Researcher: The target is a bacterial YkgJ family cysteine cluster protein: MRRRKDDEPPVPEDCTTCGACCFSTLPEYIRVFGIDHERMDDTAQALTHFVGNRCFMKIEDGHCAALRLDPVEGRFLCSIYAMRPDCCRALDRGSGACRGELHEKRERPLIALERLRRG

The starting design is an 88-residue minibinder: NSLEERIRELIEALLNGDEEKAYELMKLINKNEEEAAEILAEDDELLEKFVKAAAQNGLPHLADMMYYYADEDDLEKFEEFMAKYFNQ

Structure prediction before any mutation:
Amino acid sequence: MRRRKDDEPPVPEDCTTCGACCFSTLPEYIRVFGIDHERMDDTAQALTHFVGNRCFMKIEDGHCAALRLDPVEGRFLCSIYAMRPDCCRALDRGSGACRGELHEKRERPLIALERLRRG
Amino acid sequence: NSLEERIRELIEALLNGDEEKAYELMKLINKNEEEAAEILAEDDELLEKFVKAAAQNGLPHLADMMYYYADEDDLEKFEEFMAKYFNQ
Repeated sequence: MRRRKDDEPPVPEDCTTCGACCFSTLPEYIRVFGIDHERMDDTAQALTHFVGNRCFMKIEDGHCAALRLDPVEGRFLCSIYAMRPDCCRALDRGSGACRGELHEKRERPLIALERLRRG
Repeated sequence: NSLEERIRELIEALLNGDEEKAYELMKLINKNEEEAAEILAEDDELLEKFVKAAAQNGLPHLADMMYYYADEDDLEKFEEFMAKYFNQ
């Protein structure tokens, strides 16, 4: 049996202790539609980049550039939470997509915190 | 209409840049993930189009329901498409 739900990891009640879905090495990971970009202030727009006519969140150090890591408290905070792209808003905590991301990436936030704690 | 037709509409909306329609259809699919995954698992052509559209639009979360709901036999083809289009 190889289905993800048979290996289901626990989903944290507080997404700031998880962070998994904000992690990626792909530069075209999180699409920023025109309506998203219009909602963003100048600071948030500076965290985006264009590939041709398509806009995406910047990826830095293996995660969304808007993601702030707090190694003291072990938290992951979106610096533009109120202005998040619609694709992030559509990702419900506990959904199949959320659980799939957690299963695939659960170790990445932990490694990132540990790296920051070392130096 | 059927959820399959909605999936096809989402793919077209993403290709045409119809962002408002794409967002509404993404929400519909997110509320029906298990059925959507079953439809995609049984139609390799549609699955490939879906994965490709998600990759071209930076929406990998859209496809991730397959990891959660698909059984072992269905995941092999899905993972092939993910590797092809997401270079993972």

How does it sit?

Modeller: Every structure and effect here is predicted, with no binding measurements behind it. The binder's helix 2 meets target Phe33, Asp86 and Ala90, and helix 3 reaches target Gly96 and Ala97. Helix 4 and the next loop hydrogen bond to target Arg31 and Arg54, while helix 5 runs from target Tyr29 past Glu101 to the N-terminal stretch.

Researcher: The first step swaps Glu33 to Pro and His61 to Lys. Glu33, in helix 3, hydrogen bonds to the backbone of target Gly96 and Ala97. His61, in helix 5, does so to target Cys21 and Tyr29. Is the variant better, worse or the same?

Modeller: Predicted to be worse, so the start remains the incumbent. No reliable pose emerges. Proline lacks a carboxylate and lysine lacks histidine's ring, so either could be responsible.

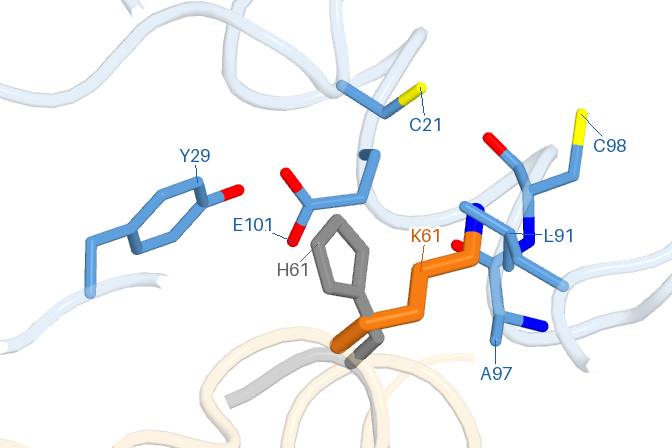
His61 to Lys, overlaid on the earlier pose near target Cys21, Tyr29 and Glu101, with the old side chain gray, the new one orange and target residues blue. Only one of the repeated predictions is pictured each time, with dashes for its possible hydrogen bonds; the text counts only contacts that most of the models share.

Researcher: Next come Tyr23 to Arg in helix 2 and Pro60 to Ala in helix 5. Tyr23 rests against target Asp86, and Pro60 against target Tyr29. Could these cost the binder some grip?

Modeller: No, the predicted grip tightens greatly, and both swaps are kept. Arg23 forms a salt bridge with Asp86 and touches target Ile35, while Ala60 still meets Tyr29. Binder Glu19 also gains a salt bridge to target Arg31, though some contacts elsewhere go. Charge pairing is a plausible reason, but neither swap is tested alone.

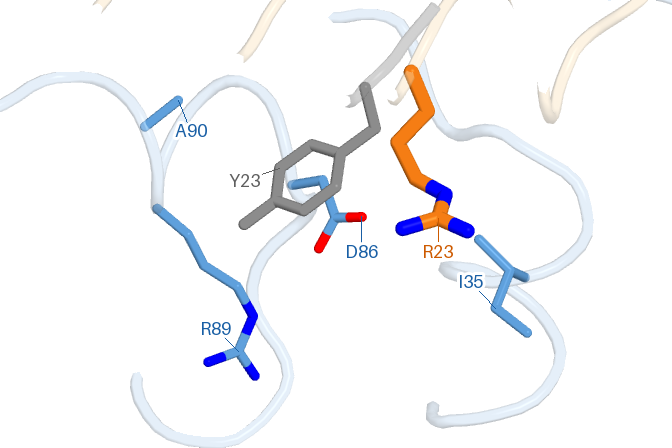
Tyr23 to Arg, with target Ile35, Asp86, Arg89 and Ala90.

Researcher: Binder Glu33 still holds the backbone of target Gly96 and Ala97. Does binding survive Glu33 to Tyr intact?

Modeller: No, it weakens sharply in the prediction, and Glu33 stays. Tyrosine finds no lasting contact. The exposed backbone there probably offers amide hydrogens that suit a carboxylate much better than a bulky ring.

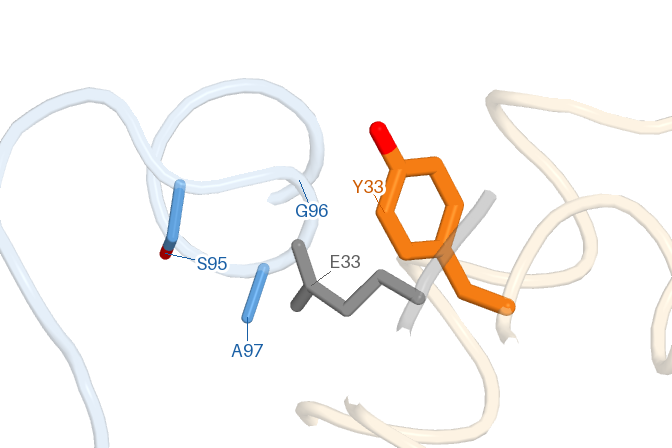
Glu33 to Tyr, with target Ser95, Gly96 and Ala97.

Researcher: Following Glu33 to Phe, at that same backbone contact, how does the binder compare with the incumbent?

Modeller: It is expected to bind far worse, and the swap is dropped. Phenylalanine also fails to settle on the target. It cannot replace the hydrogen bonds, which supports the same explanation.

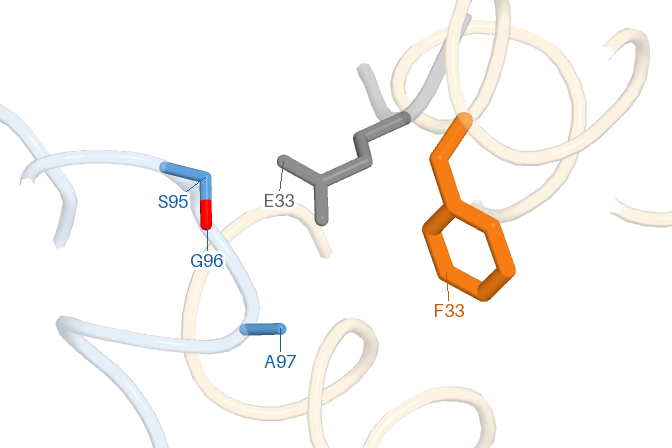
Glu33 to Phe, with target Ser95, Gly96 and Ala97.

Researcher: Glu19, in helix 2, pairs with target Arg31, lies against Phe33 and hydrogen bonds to the Gly34 backbone. Is Glu19 to Phe better, worse or the same?

Modeller: Far worse by prediction, so Glu19 stays. The ring keeps the Phe33 contact but loses both polar interactions. Hydrophobic contact apparently cannot make up for them.

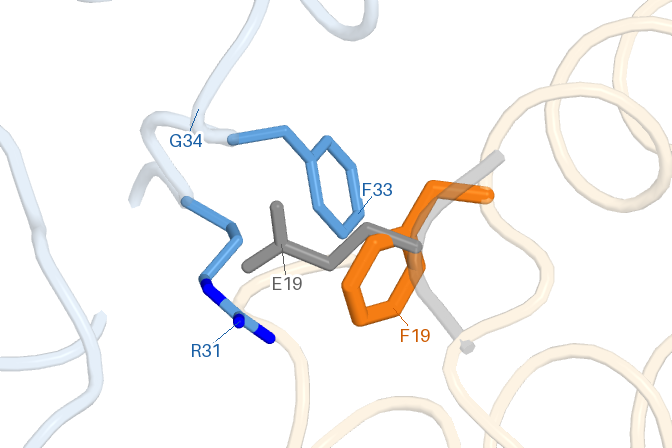
Glu19 to Phe, with target Arg31, Phe33 and Gly34.

Researcher: Now Glu19 to Gln, at that site, comes with Asp71 to Glu. Asp71 is in a loop and only grazes target Met1 and Arg3. Could the pair loosen the grip?

Modeller: Yes, the modelled grip loosens greatly, and neither is kept. The pose is too uncertain to read contacts from. Glutamine has glutamate's shape without its charge, so I suspect the lost Arg31 pairing, though Glu71 cannot be cleared.

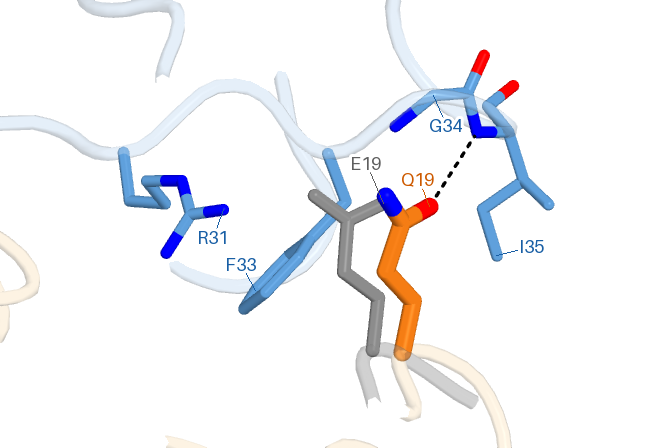
Glu19 to Gln, with target Arg31, Phe33, Gly34 and Ile35.

Researcher: Asn30, in helix 2, now just brushes target Ala90. Does binding survive Asn30 to Phe?

Modeller: Yes, and it is predicted to improve, so Phe30 joins the incumbent. The ring lies across target Ala90 and Leu91, and binder His61 regains its contacts with target Tyr29 and Leu91. A large nonpolar side chain probably covers this hydrophobic patch better than a small amide.

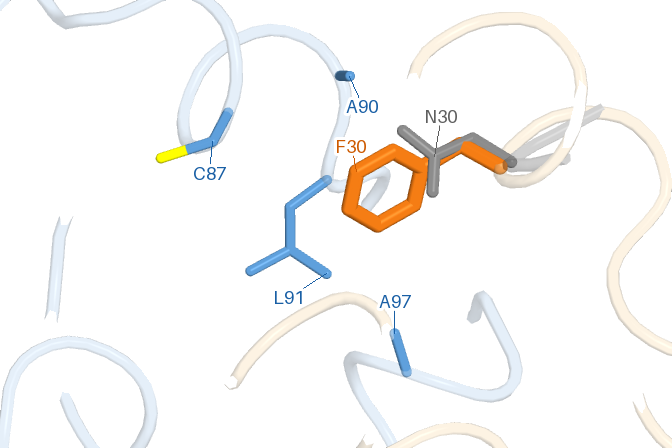
Asn30 to Phe, with target Cys87, Ala90, Leu91 and Ala97.

Researcher: Glu34, in helix 3, now makes a salt bridge with target Arg2. How does the binder compare after Glu34 to Met?

Modeller: Predicted binding is comparable, and the incumbent stands. Methionine makes no persistent contact, so the bridge seems dispensable. Glu34 changes partners between models, suggesting that the target's N-terminal stretch is mobile.

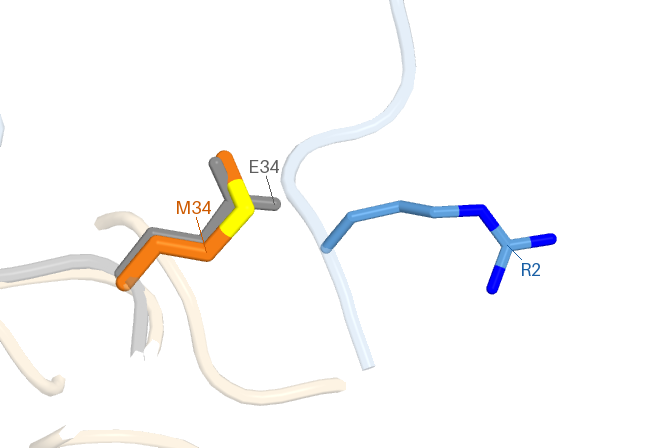
Glu34 to Met, with target Arg2.

Researcher: Take Phe30 to Arg with Tyr67 to Leu. Phe30 covers target Ala90 and Leu91. Tyr67, in helix 5, touches target Gly100 and Glu104, and its backbone bonds to Arg3. Better, worse or the same?

Modeller: Computed to be far worse, so both are dropped. Arg30 reaches Ala90 but not Leu91, and binder Arg23 and Met26 lose close contact with target Asp86. Leu67 still touches Gly100 and Glu104, with its backbone bond moving to Arg4. A charge on the hydrophobic patch is the likelier cause, though the swaps are not separated.

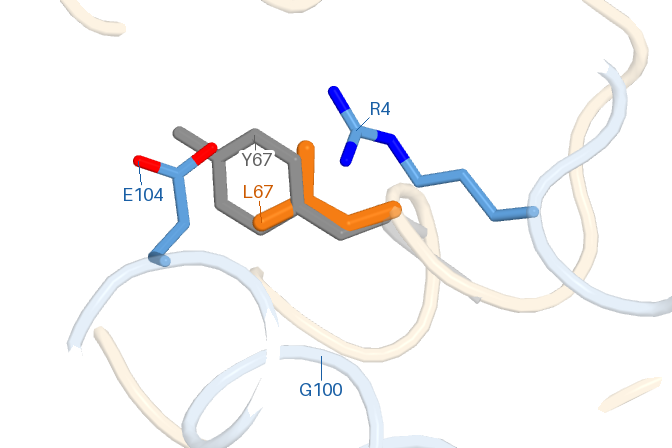
Tyr67 to Leu, with target Arg4, Gly100 and Glu104.

Researcher: Then Asp71 to Asn with Met82 to Lys. Asp71 now touches target Met1 and Arg2, with a backbone bond to Met1. Met82, in helix 6, has no regular target partner. Could these cost some grip?

Modeller: No, the predicted grip tightens, and both carry forward. Neither new residue touches the target consistently, so the contacts do not explain the gain.

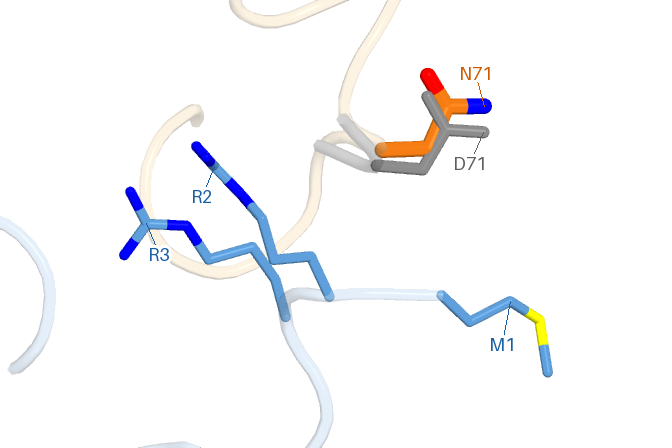
Asp71 to Asn, with target Met1, Arg2 and Arg3.

Researcher: Gln56, in helix 4, skims target Glu28, Arg54 and Phe56. Asp64, in helix 5, sits against the like-charged target Glu101. Does binding survive Gln56 to Glu with Asp64 to Glu?

Modeller: Yes, it is predicted to stay intact, and the incumbent is unchanged. Glu56 hydrogen bonds to Arg54 through its backbone. Glu64 reaches target Gly100 but lies near both Glu101 and Glu104, so any repulsion probably persists.

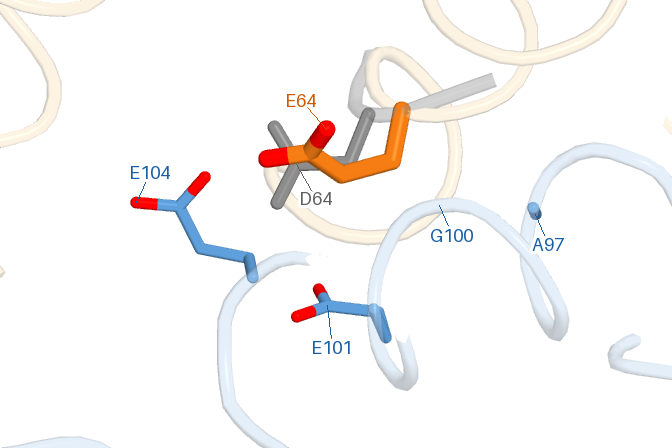
Asp64 to Glu, with target Ala97, Gly100, Glu101 and Glu104.

Researcher: Leu14, in helix 1, scarcely meets target Arg31. Arg23 touches target Phe33 and Ile35 and pairs with Asp86. How does the binder compare following Leu14 to Ile and Arg23 to Glu?

Modeller: It is expected to bind worse, and neither swap stays. Ile14 has no stable contact. Glu23 still touches Phe33, but puts a negative charge near target Asp36 and Asp86. Trading attraction for repulsion is the likely cause, although Ile14 may contribute.

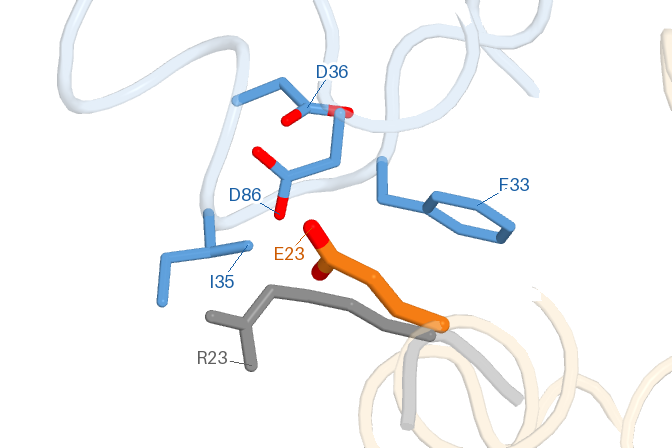
Arg23 to Glu, with target Phe33, Ile35, Asp36 and Asp86.

Researcher: What about Glu19 to Lys with Gly58 to His? Glu19 pairs with target Arg31, and Gly58, in a loop, bonds backbone to backbone with that same arginine. Better, worse or the same?

Modeller: Far worse in the prediction, with no dependable pose, so both are discarded. Lysine could repel Arg31, and histidine could crowd the close backbone approach. Their shares cannot be told apart.

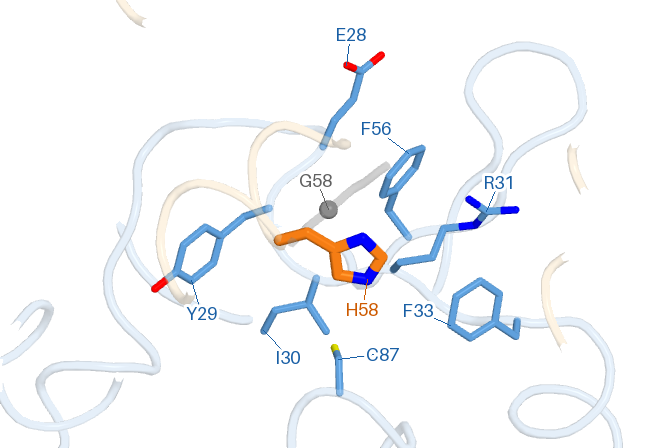
Gly58 to His, overlaid on the earlier pose near target Glu28, Tyr29, Ile30 and Arg31.

Researcher: Ile29 to Val comes with Gln56 to Glu. Ile29, in helix 2, has no lasting target contact, and Gln56 only skims target Arg54 and its neighbours. Could the grip suffer?

Modeller: No, the modelled grip stays about as before, and so does the incumbent. Val29 remains off the interface. Glu56 again bonds to Arg54 through its backbone, which needs no particular side chain.

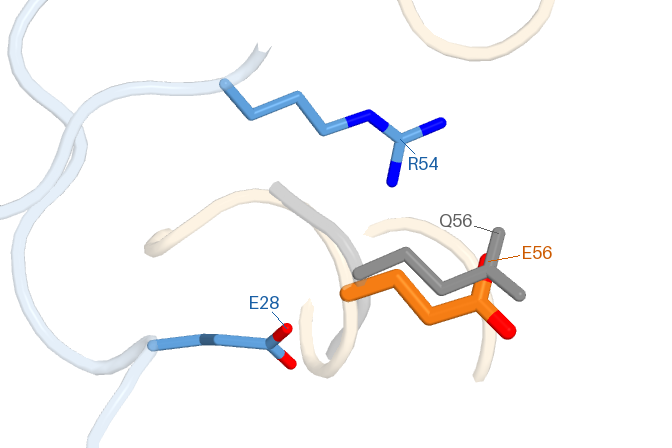
Gln56 to Glu, with target Glu28 and Arg54.

Researcher: Lys49, in helix 4, has no steady partner on the target, and Asp64 lies beside target Glu101. Does binding survive Lys49 to Glu with Asp64 to Glu?

Modeller: Yes, it is predicted to hold, without displacing the incumbent. Glu49 stays clear of the target, and Glu64 again sits near Glu101 and Glu104. Lengthening this acid seems to matter little.

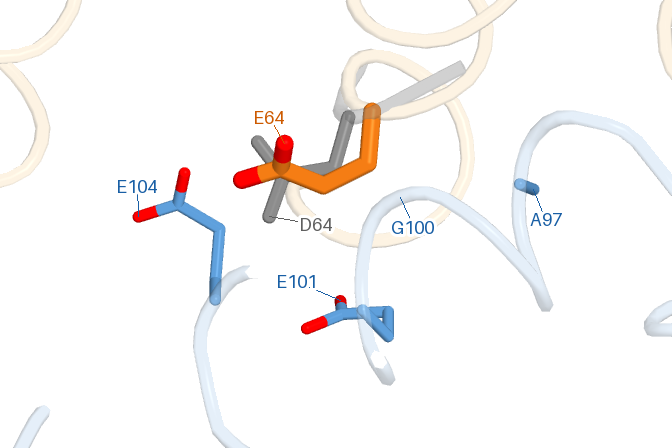
Asp64 to Glu, with target Ala97, Gly100, Glu101 and Glu104.

Researcher: Glu19 holds target Arg31 and Gly34, and Asn57, in helix 4, also hydrogen bonds to Arg31. Following Glu19 to Met and Asn57 to Asp, how does the binder compare?

Modeller: It is predicted to bind far worse, and both are dropped. Asp57 forms salt bridges with target Arg31 and Arg54, but Met19 keeps only the Phe33 contact. Every variant lacking Glu19 fares badly, so I suspect that loss. Asp57 alone is untested.

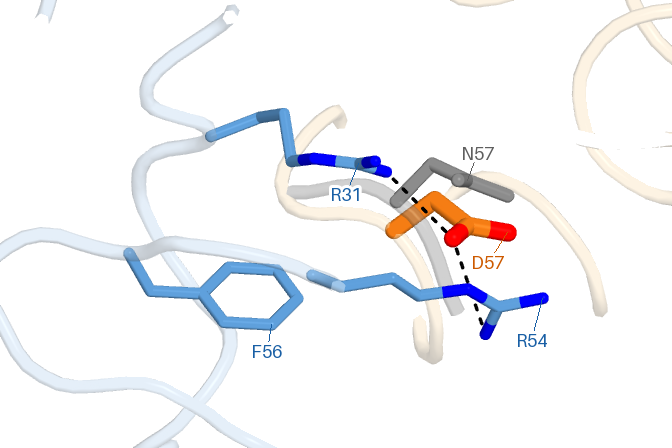
Asn57 to Asp, with target Arg31, Arg54 and Phe56.

Researcher: Which design is best overall?

Modeller: The one carrying Tyr23 to Arg, Asn30 to Phe, Pro60 to Ala, Asp71 to Asn and Met82 to Lys. It is predicted to bind far better than the start, with a confidently modelled interface.

Its sequence is: NSLEERIRELIEALLNGDEEKARELMKLIFKNEEEAAEILAEDDELLEKFVKAAAQNGLAHLADMMYYYANEDDLEKFEEFKAKYFNQ

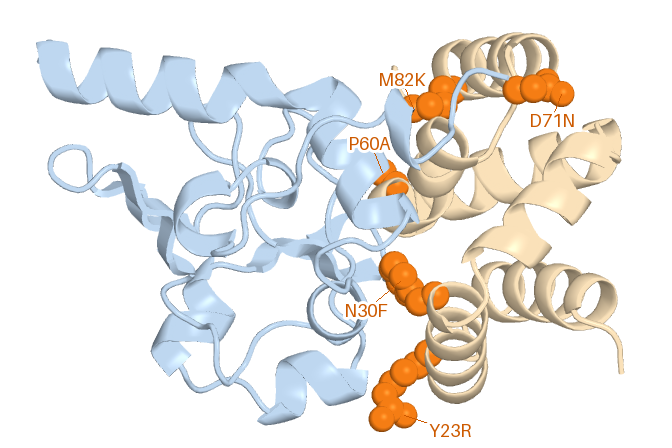
The whole final complex, with the target pale blue, the binder pale orange and the side chains that differ from the start as orange spheres.

Researcher: So what does this target want from a binder?

Modeller: The predictions favor glutamate at binder position 19, facing target Arg31 and the Gly34 backbone, and at 33, facing the Gly96 and Ala97 backbone. They favor a large hydrophobic ring at 30, over target Ala90 and Leu91. On evidence from paired swaps, they also favor arginine at 23, beside target Asp86. Binder Met26, Gly58 and His61 fill out the modelled interface, though their individual worth is not established. Positions 29, 34, 49, 56 and 64 tolerate the swaps tried.

They argue against replacing Glu19 or Glu33, even with rings that offer more surface, and, less firmly, against an acid at 23 or a charge at 30.